# Design review: a minibinder against an Acinetobacter SCPU domain-containing protein

The target was an SCPU domain-containing protein from Acinetobacter, possibly a single domain of it.

Target sequence: MNKMTQAALAALVLGACSTAVMAGEEGRPNQDRGCNTGSCTGSIPIVVKVPKRCMLKIDTPSIALGDGETETGRFSVGANANYNLLVDTVNRVGTSATTRSEAKSGSNAVGITVETRLAGSSHLIKLNEQKNDITPGRGGWNSYNVSVKSDYVGISKPAGNYSDKLNITVTL

Starting binder sequence: MSDLANVELDNSGGELTDEQIRRAVEEALRKARELGEPVNLIIRFKFNGKPVAILIEVDPDETPEEVFEEFLRMLKELP

All structures and binding outcomes described here were predicted by computation, and none was measured in an experiment.

## The binder's first helix and third strand

The first mutant carried Glu26→Arg in the binder's first helix, where the glutamate had no consistent contact with the target. It ranked about level with the starting design, which remained the reference, the best design so far. The mutant could not be placed on the target with confidence, so the arginine's role stayed uncertain.

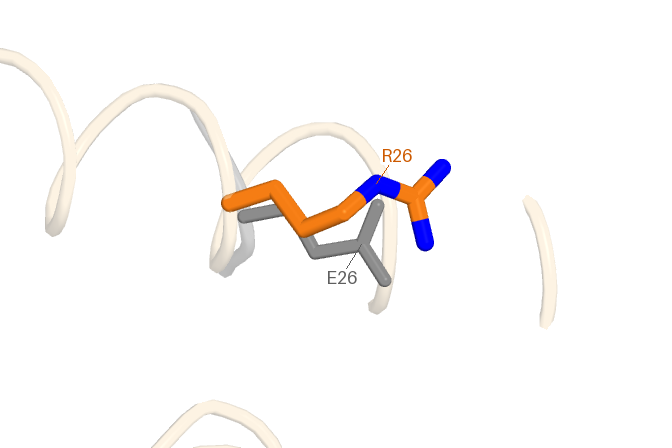
Binder Glu26→Arg, with the old side chain gray and the new one orange; target residues, blue in close-ups, were too distant to draw. These views use one predicted model apiece and draw its polar contacts as dashes; the text goes by what most predictions agree on, which may be fewer bonds.

Lys50→Leu and Ile56→Met came together in the binder's third strand. Lys50 had rested against target Asp59 and hydrogen-bonded to its backbone, while Ile56 had only grazed target Lys52. The mutant ranked better and became the reference. Leu50 lay against target Pro61, and Met56 stayed at the fringe of target Lys52. Leucine is a reasonable partner for a nonpolar proline ring, but neither mutation could be credited separately.

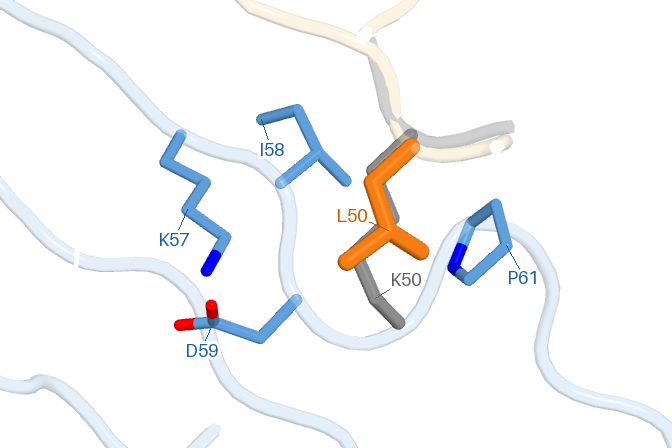
Binder Lys50→Leu with target Lys57, Ile58, Asp59 and Pro61.

On the same strand, Ile54→Ser replaced a side chain that had leaned on target Met55. The modelled interface improved, and the serine was carried forward. Ser54 still touched target Met55, so the contacts did not explain the gain. Possibly a smaller residue left more room for that methionine, which also met the binder's second helix.

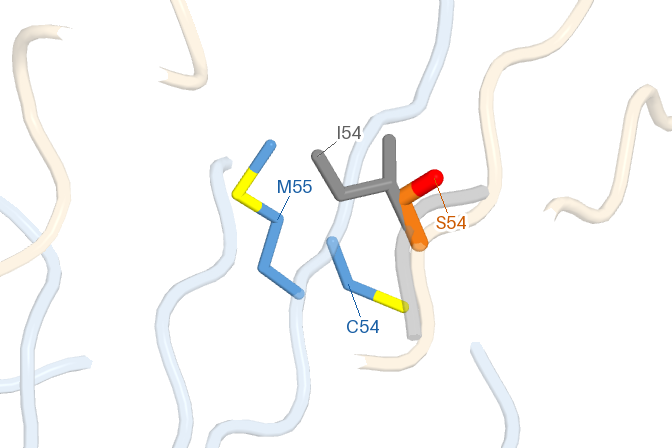
Binder Ile54→Ser beside target Cys54 and Met55.

## The N-terminus and the paired strands

Met1→Asn altered the binder's first residue, which had no settled partner on the target. The ranking was essentially unchanged, and the reference kept its methionine. Asn1 brushed target Lys52 and Leu172, apparently too lightly to matter.

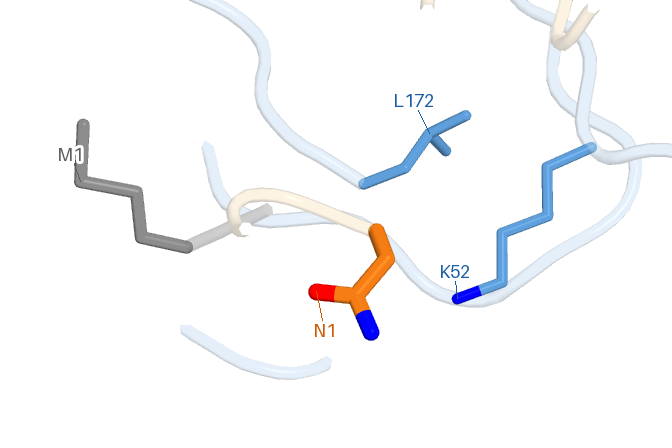
Binder Met1→Asn near target Lys52 and Leu172, with the old binder superimposed on the new pose.

Leu50→His exchanged a leucine that, in the current reference, sat against target Asp59 and Pro61. Predicted affinity stayed about the same, and leucine was retained. His50 contacted target Lys57 and Asp59 and hydrogen-bonded to the backbone of target Ile58 and Asp59. These polar interactions may have offset the lost contact with target Pro61, suggesting that the position did not strictly need a hydrophobic residue.

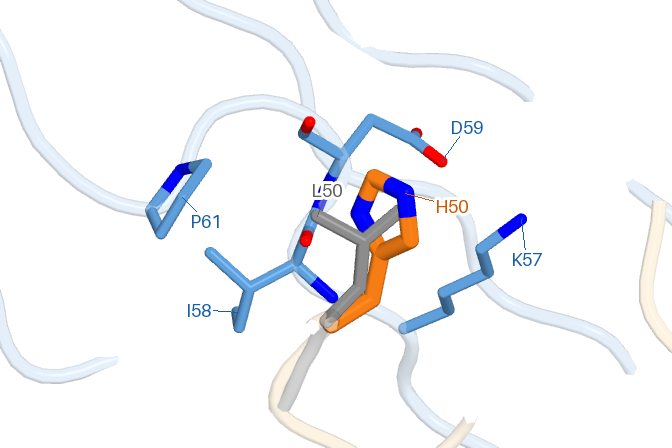
Binder Leu50→His with target Lys57, Ile58, Asp59 and Pro61.

The next mutant combined Pro51→Thr, Met74→Phe and Pro79→Gln. Binder Pro51 had shared a backbone hydrogen bond with target Ile58 and nestled against it and target Pro61. Met74, in the binder's second helix, had touched target Arg53 and Met55, while the terminal Pro79 had met target Trp141 and bonded through its backbone to target Lys57. The mutant ranked far worse and was dropped. No reliable binding arrangement emerged. Disturbing three contact sites at once may have been too much, though the share of each was unknown.

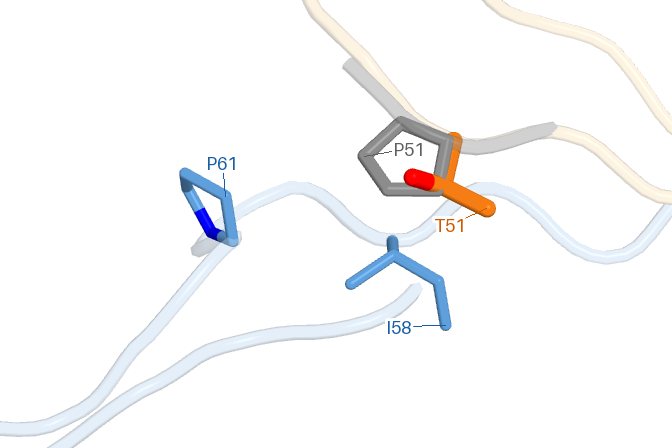
Binder Pro51→Thr beside target Ile58 and Pro61.

Leu50→Lys and Ser54→Ile restored two starting residues, accompanied by Leu75→Val in the second helix. Leu50 had contacted target Asp59 and Pro61, Ser54 had met target Met55, and Leu75 had just reached that methionine. The modelled interface deteriorated sharply, so the reference stood. Lys50 touched target Lys57 and Asp59 and regained its hydrogen bond, Ile54 met target Met55, and Val75 had no lasting contact. New contacts from binder Leu55 to target Cys54 and binder Glu66 to target Lys3 did not compensate. Undoing the favorable serine probably contributed, but the other mutations may have done so too.

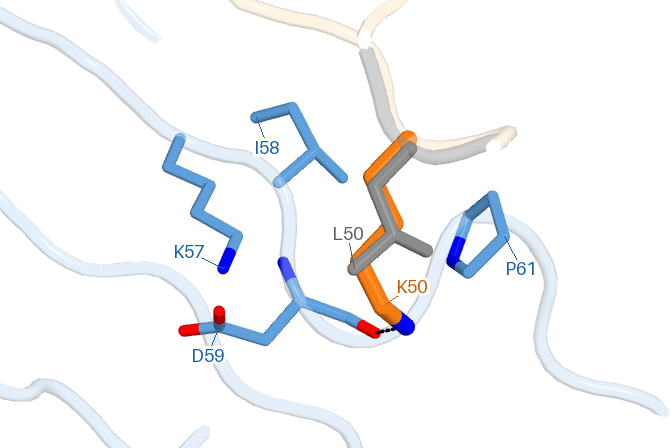
Binder Leu50→Lys with target Lys57, Ile58, Asp59 and Pro61.

Leu55→Glu and Leu75→Asn made two binder leucines polar. Leu55 had paired its backbone with that of target Cys54, and Leu75 had skimmed target Met55. Together they were expected to reduce affinity greatly, and neither was kept. The predicted complex was too uncertain to read contacts from. Glutamate can make the same backbone bond as leucine, so lost hydrophobic packing, perhaps within the binder itself, seemed the likelier cause.

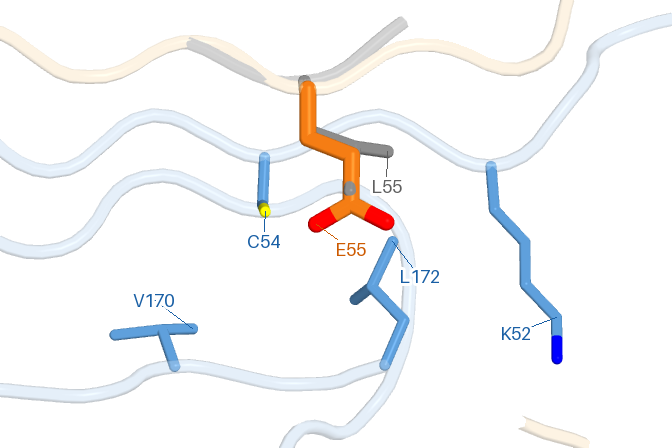
Binder Leu55→Glu with target Lys52, Cys54, Val170 and Leu172.

## The second helix, facing target Arg53, Met55 and Trp141

Met74→Val, made alone, shortened the binder side chain that had spanned target Arg53 and Met55. It ranked worse, and methionine stayed. Val74 still met target Met55 but no longer reached target Arg53. The lost contact was a plausible cause, as was the poor fit of a β-branched residue in a helix.

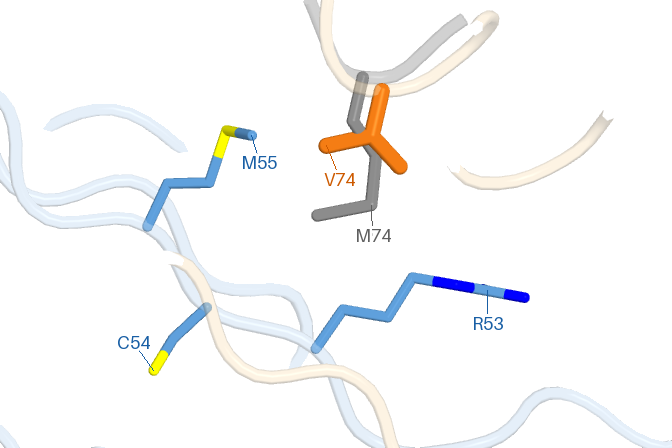
Binder Met74→Val beside target Arg53, Cys54 and Met55.

Further along the helix, Glu77→Ile replaced a residue whose backbone had hydrogen-bonded to target Trp141. A large reduction in affinity was expected, and the mutation was set aside. Ile77 made only glancing contact with the tryptophan, without the hydrogen bond. Because that bond had come from the main chain, the effect was probably indirect: isoleucine may have shifted the end of the helix.

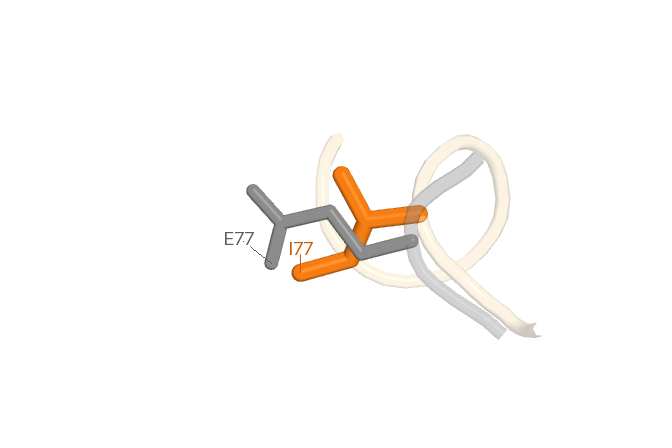
Binder Glu77→Ile, with no target residue near enough to draw.

## The ends of the third strand

Asp59→Met changed the binder loop after the third strand, where the aspartate had been in faint contact with target Lys49. This mutation was expected to enhance affinity, and the mutant became the reference. Met59 settled against target Pro51, and binder Met1 gained a contact with target Leu172. A flexible, nonpolar side chain on the proline ring probably offered more than a charge that had scarcely engaged the lysine.

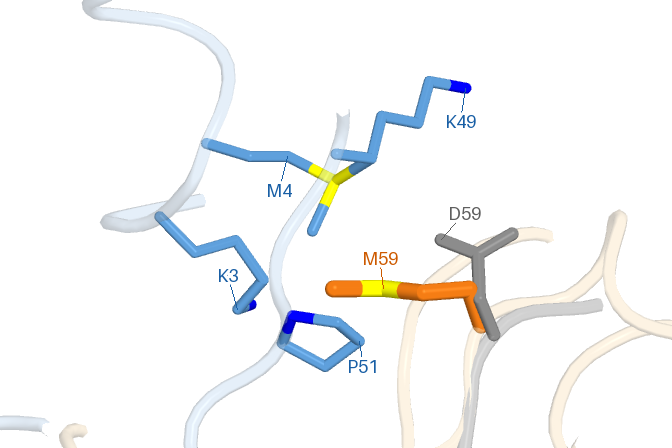
Binder Asp59→Met with target Lys3, Met4, Lys49 and Pro51.

Met1→Leu, Pro51→Met and Leu75→Tyr followed as a group. Binder Met1 had rested on target Leu172, binder Pro51 had bonded to the backbone of target Ile58 while touching it and target Pro61, and Leu75 had grazed target Met55. The mutant ranked far below the reference and was discarded. Its position on the target was unresolved. Proline restricts the backbone and may have held the strand in shape for pairing, but the bulky tyrosine could also have been responsible.

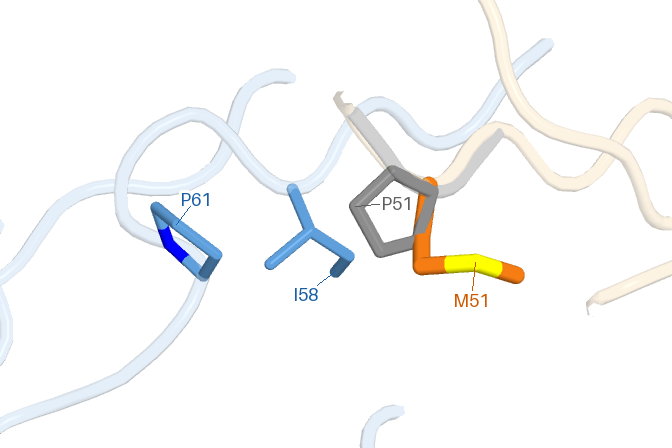
Binder Pro51→Met beside target Ile58 and Pro61.

## The scaffold behind the interface

In the binder's second strand, Phe47→His replaced a residue with no regular target contact. The ranking hardly moved, and the reference was unchanged. His47 likewise stayed clear of the target. Binder Met1 lost its contact with target Leu172, and binder Glu77 its hydrogen bond to target Trp141, which suggested that losing this bond did not fully explain the Glu77→Ile result.

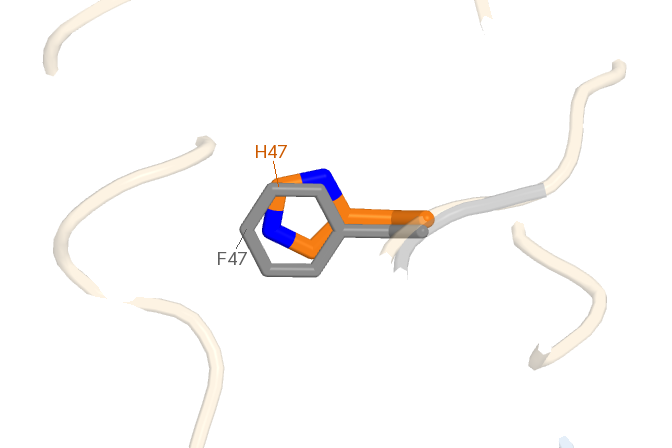
Binder Phe47→His, with no target residue within drawing range.

Lys31→Glu reversed a charge in the first helix, at another position without a steady partner on the target. The modelled interface was about as good as before, and lysine was kept. Glu31 found no partner either, probably explaining why the charge mattered little. The same interactions of binder Met1 and Glu77 disappeared, again without evident cost.

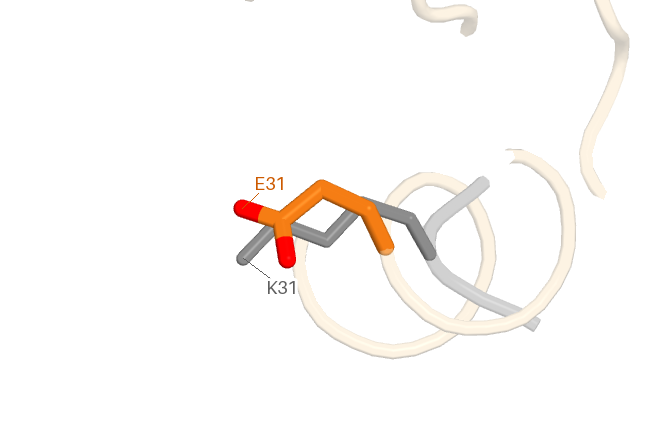
Binder Lys31→Glu, with no target residue close enough to show.

## The target's Pro51–Lys52 loop

Another mutant joined Leu4→Lys, Leu50→Lys and Glu57→Pro. Leu4 had made no persistent target contact, Leu50 had touched target Pro61, and Glu57 had lain against target Lys52, hydrogen-bonding to its backbone through both main chain and side chain. The combination ranked much worse and was not adopted. No dependable model of the complex resulted. Proline lacks both an amide hydrogen and a polar side chain, so it could have broken the pairing with target Lys52, although its effect was not isolated.

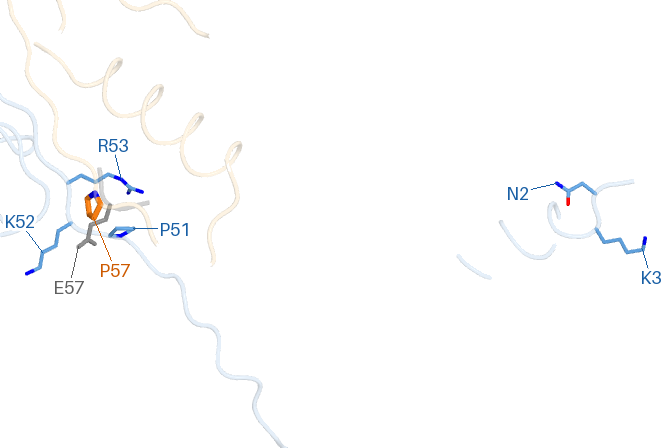
Binder Glu57→Pro with target Asn2, Lys3, Pro51, Lys52 and Arg53.

Met1→Asn then reappeared with Ile43→Met in the second strand and Asn48→Asp in the following loop. Met1 had contacted target Leu172, whereas the other two had no stable target contacts. The modelled interface improved, and all three mutations entered the reference. Asn1 lightly touched target Lys52 and Leu172, Met43 and Asp48 remained out of contact, and binder Glu57 gained a contact with target Pro51. Since Met1→Asn alone had been neutral in an earlier reference, a subtle adjustment of the scaffold was plausible, but the contacts identified no single cause.

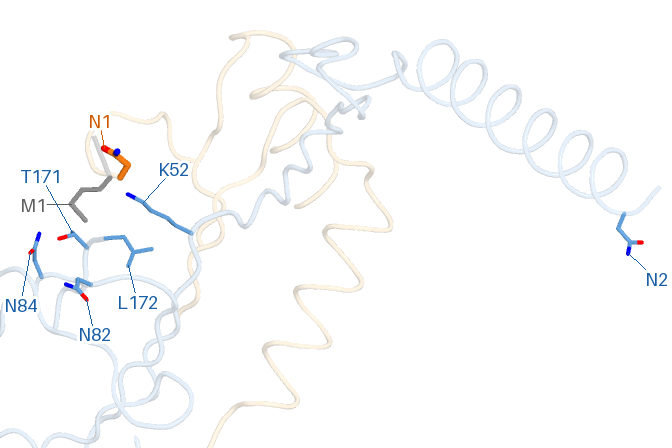
Binder Met1→Asn with target Asn2, Lys52, Asn82, Asn84, Thr171 and Leu172.

## Around target Lys57 and Trp141

Val52→Leu was paired with Glu77→Ile. Binder Val52 had sat against target Lys57, and the backbone of Glu77 had bonded to target Trp141. The pair was expected to reduce affinity substantially, leaving the reference in place. Leu52 preserved the lysine contact, but Ile77 only brushed the tryptophan, and binder Leu78 lost its contact with target Lys57. Glu77→Ile had been very costly alone and probably accounted for much of the decline, leaving the effect of Leu52 unclear.

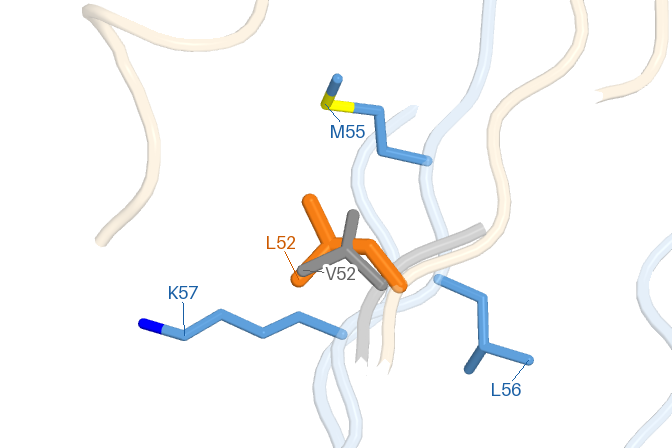
Binder Val52→Leu beside target Met55, Leu56 and Lys57.

## The interface as a whole

The best design was the reference carrying Met1→Asn, Ile43→Met, Asn48→Asp, Lys50→Leu, Ile54→Ser, Ile56→Met and Asp59→Met. It ranked far better than the starting design, and its interface was predicted with confidence.

Final binder sequence: NSDLANVELDNSGGELTDEQIRRAVEEALRKARELGEPVNLIMRFKFDGLPVASLMEVMPDETPEEVFEEFLRMLKELP

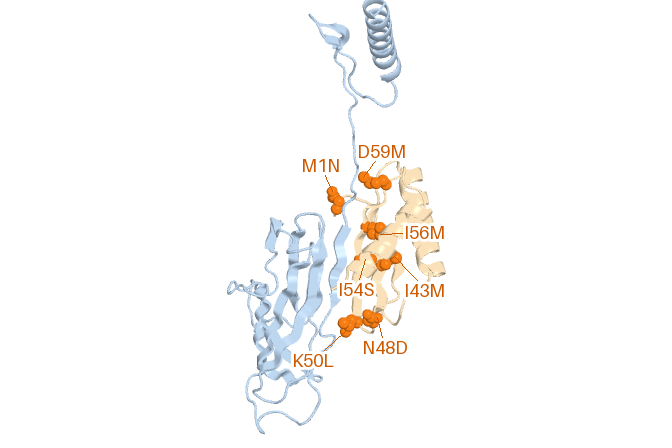
The whole final complex, with the target pale blue, the binder pale orange and side chains that differ from the start as orange spheres.

The predictions favored a binder strand paired along the target, with backbone hydrogen bonds from binder Pro51, Ala53, Leu55 and Glu57 to target Ile58, Leu56, Cys54 and Lys52, respectively. The clearest side-chain gains came from a small serine at binder position 54, beside target Met55, and a nonpolar methionine at binder position 59, against target Pro51. Leucine and histidine served about equally at binder position 50.

The favored design also engaged the target through its second helix and tail. Binder Met74 supplied a long, flexible side chain across target Arg53 and Met55, binder Leu75 and Leu78 added nonpolar cover for that methionine, and binder residues 77 to 79 met target Trp141. The binder's acidic Asp61 and Glu70 formed salt bridges with target Lys49 and Arg53, though neither was varied.

The predictions argued most directly against two β-branched replacements in the binder's helix, valine at 74 and especially isoleucine at 77. They also disfavored mutants that replaced binder Pro51 or Leu75, put a charge at 55 or introduced proline at 57, although those warnings came only from combined mutations.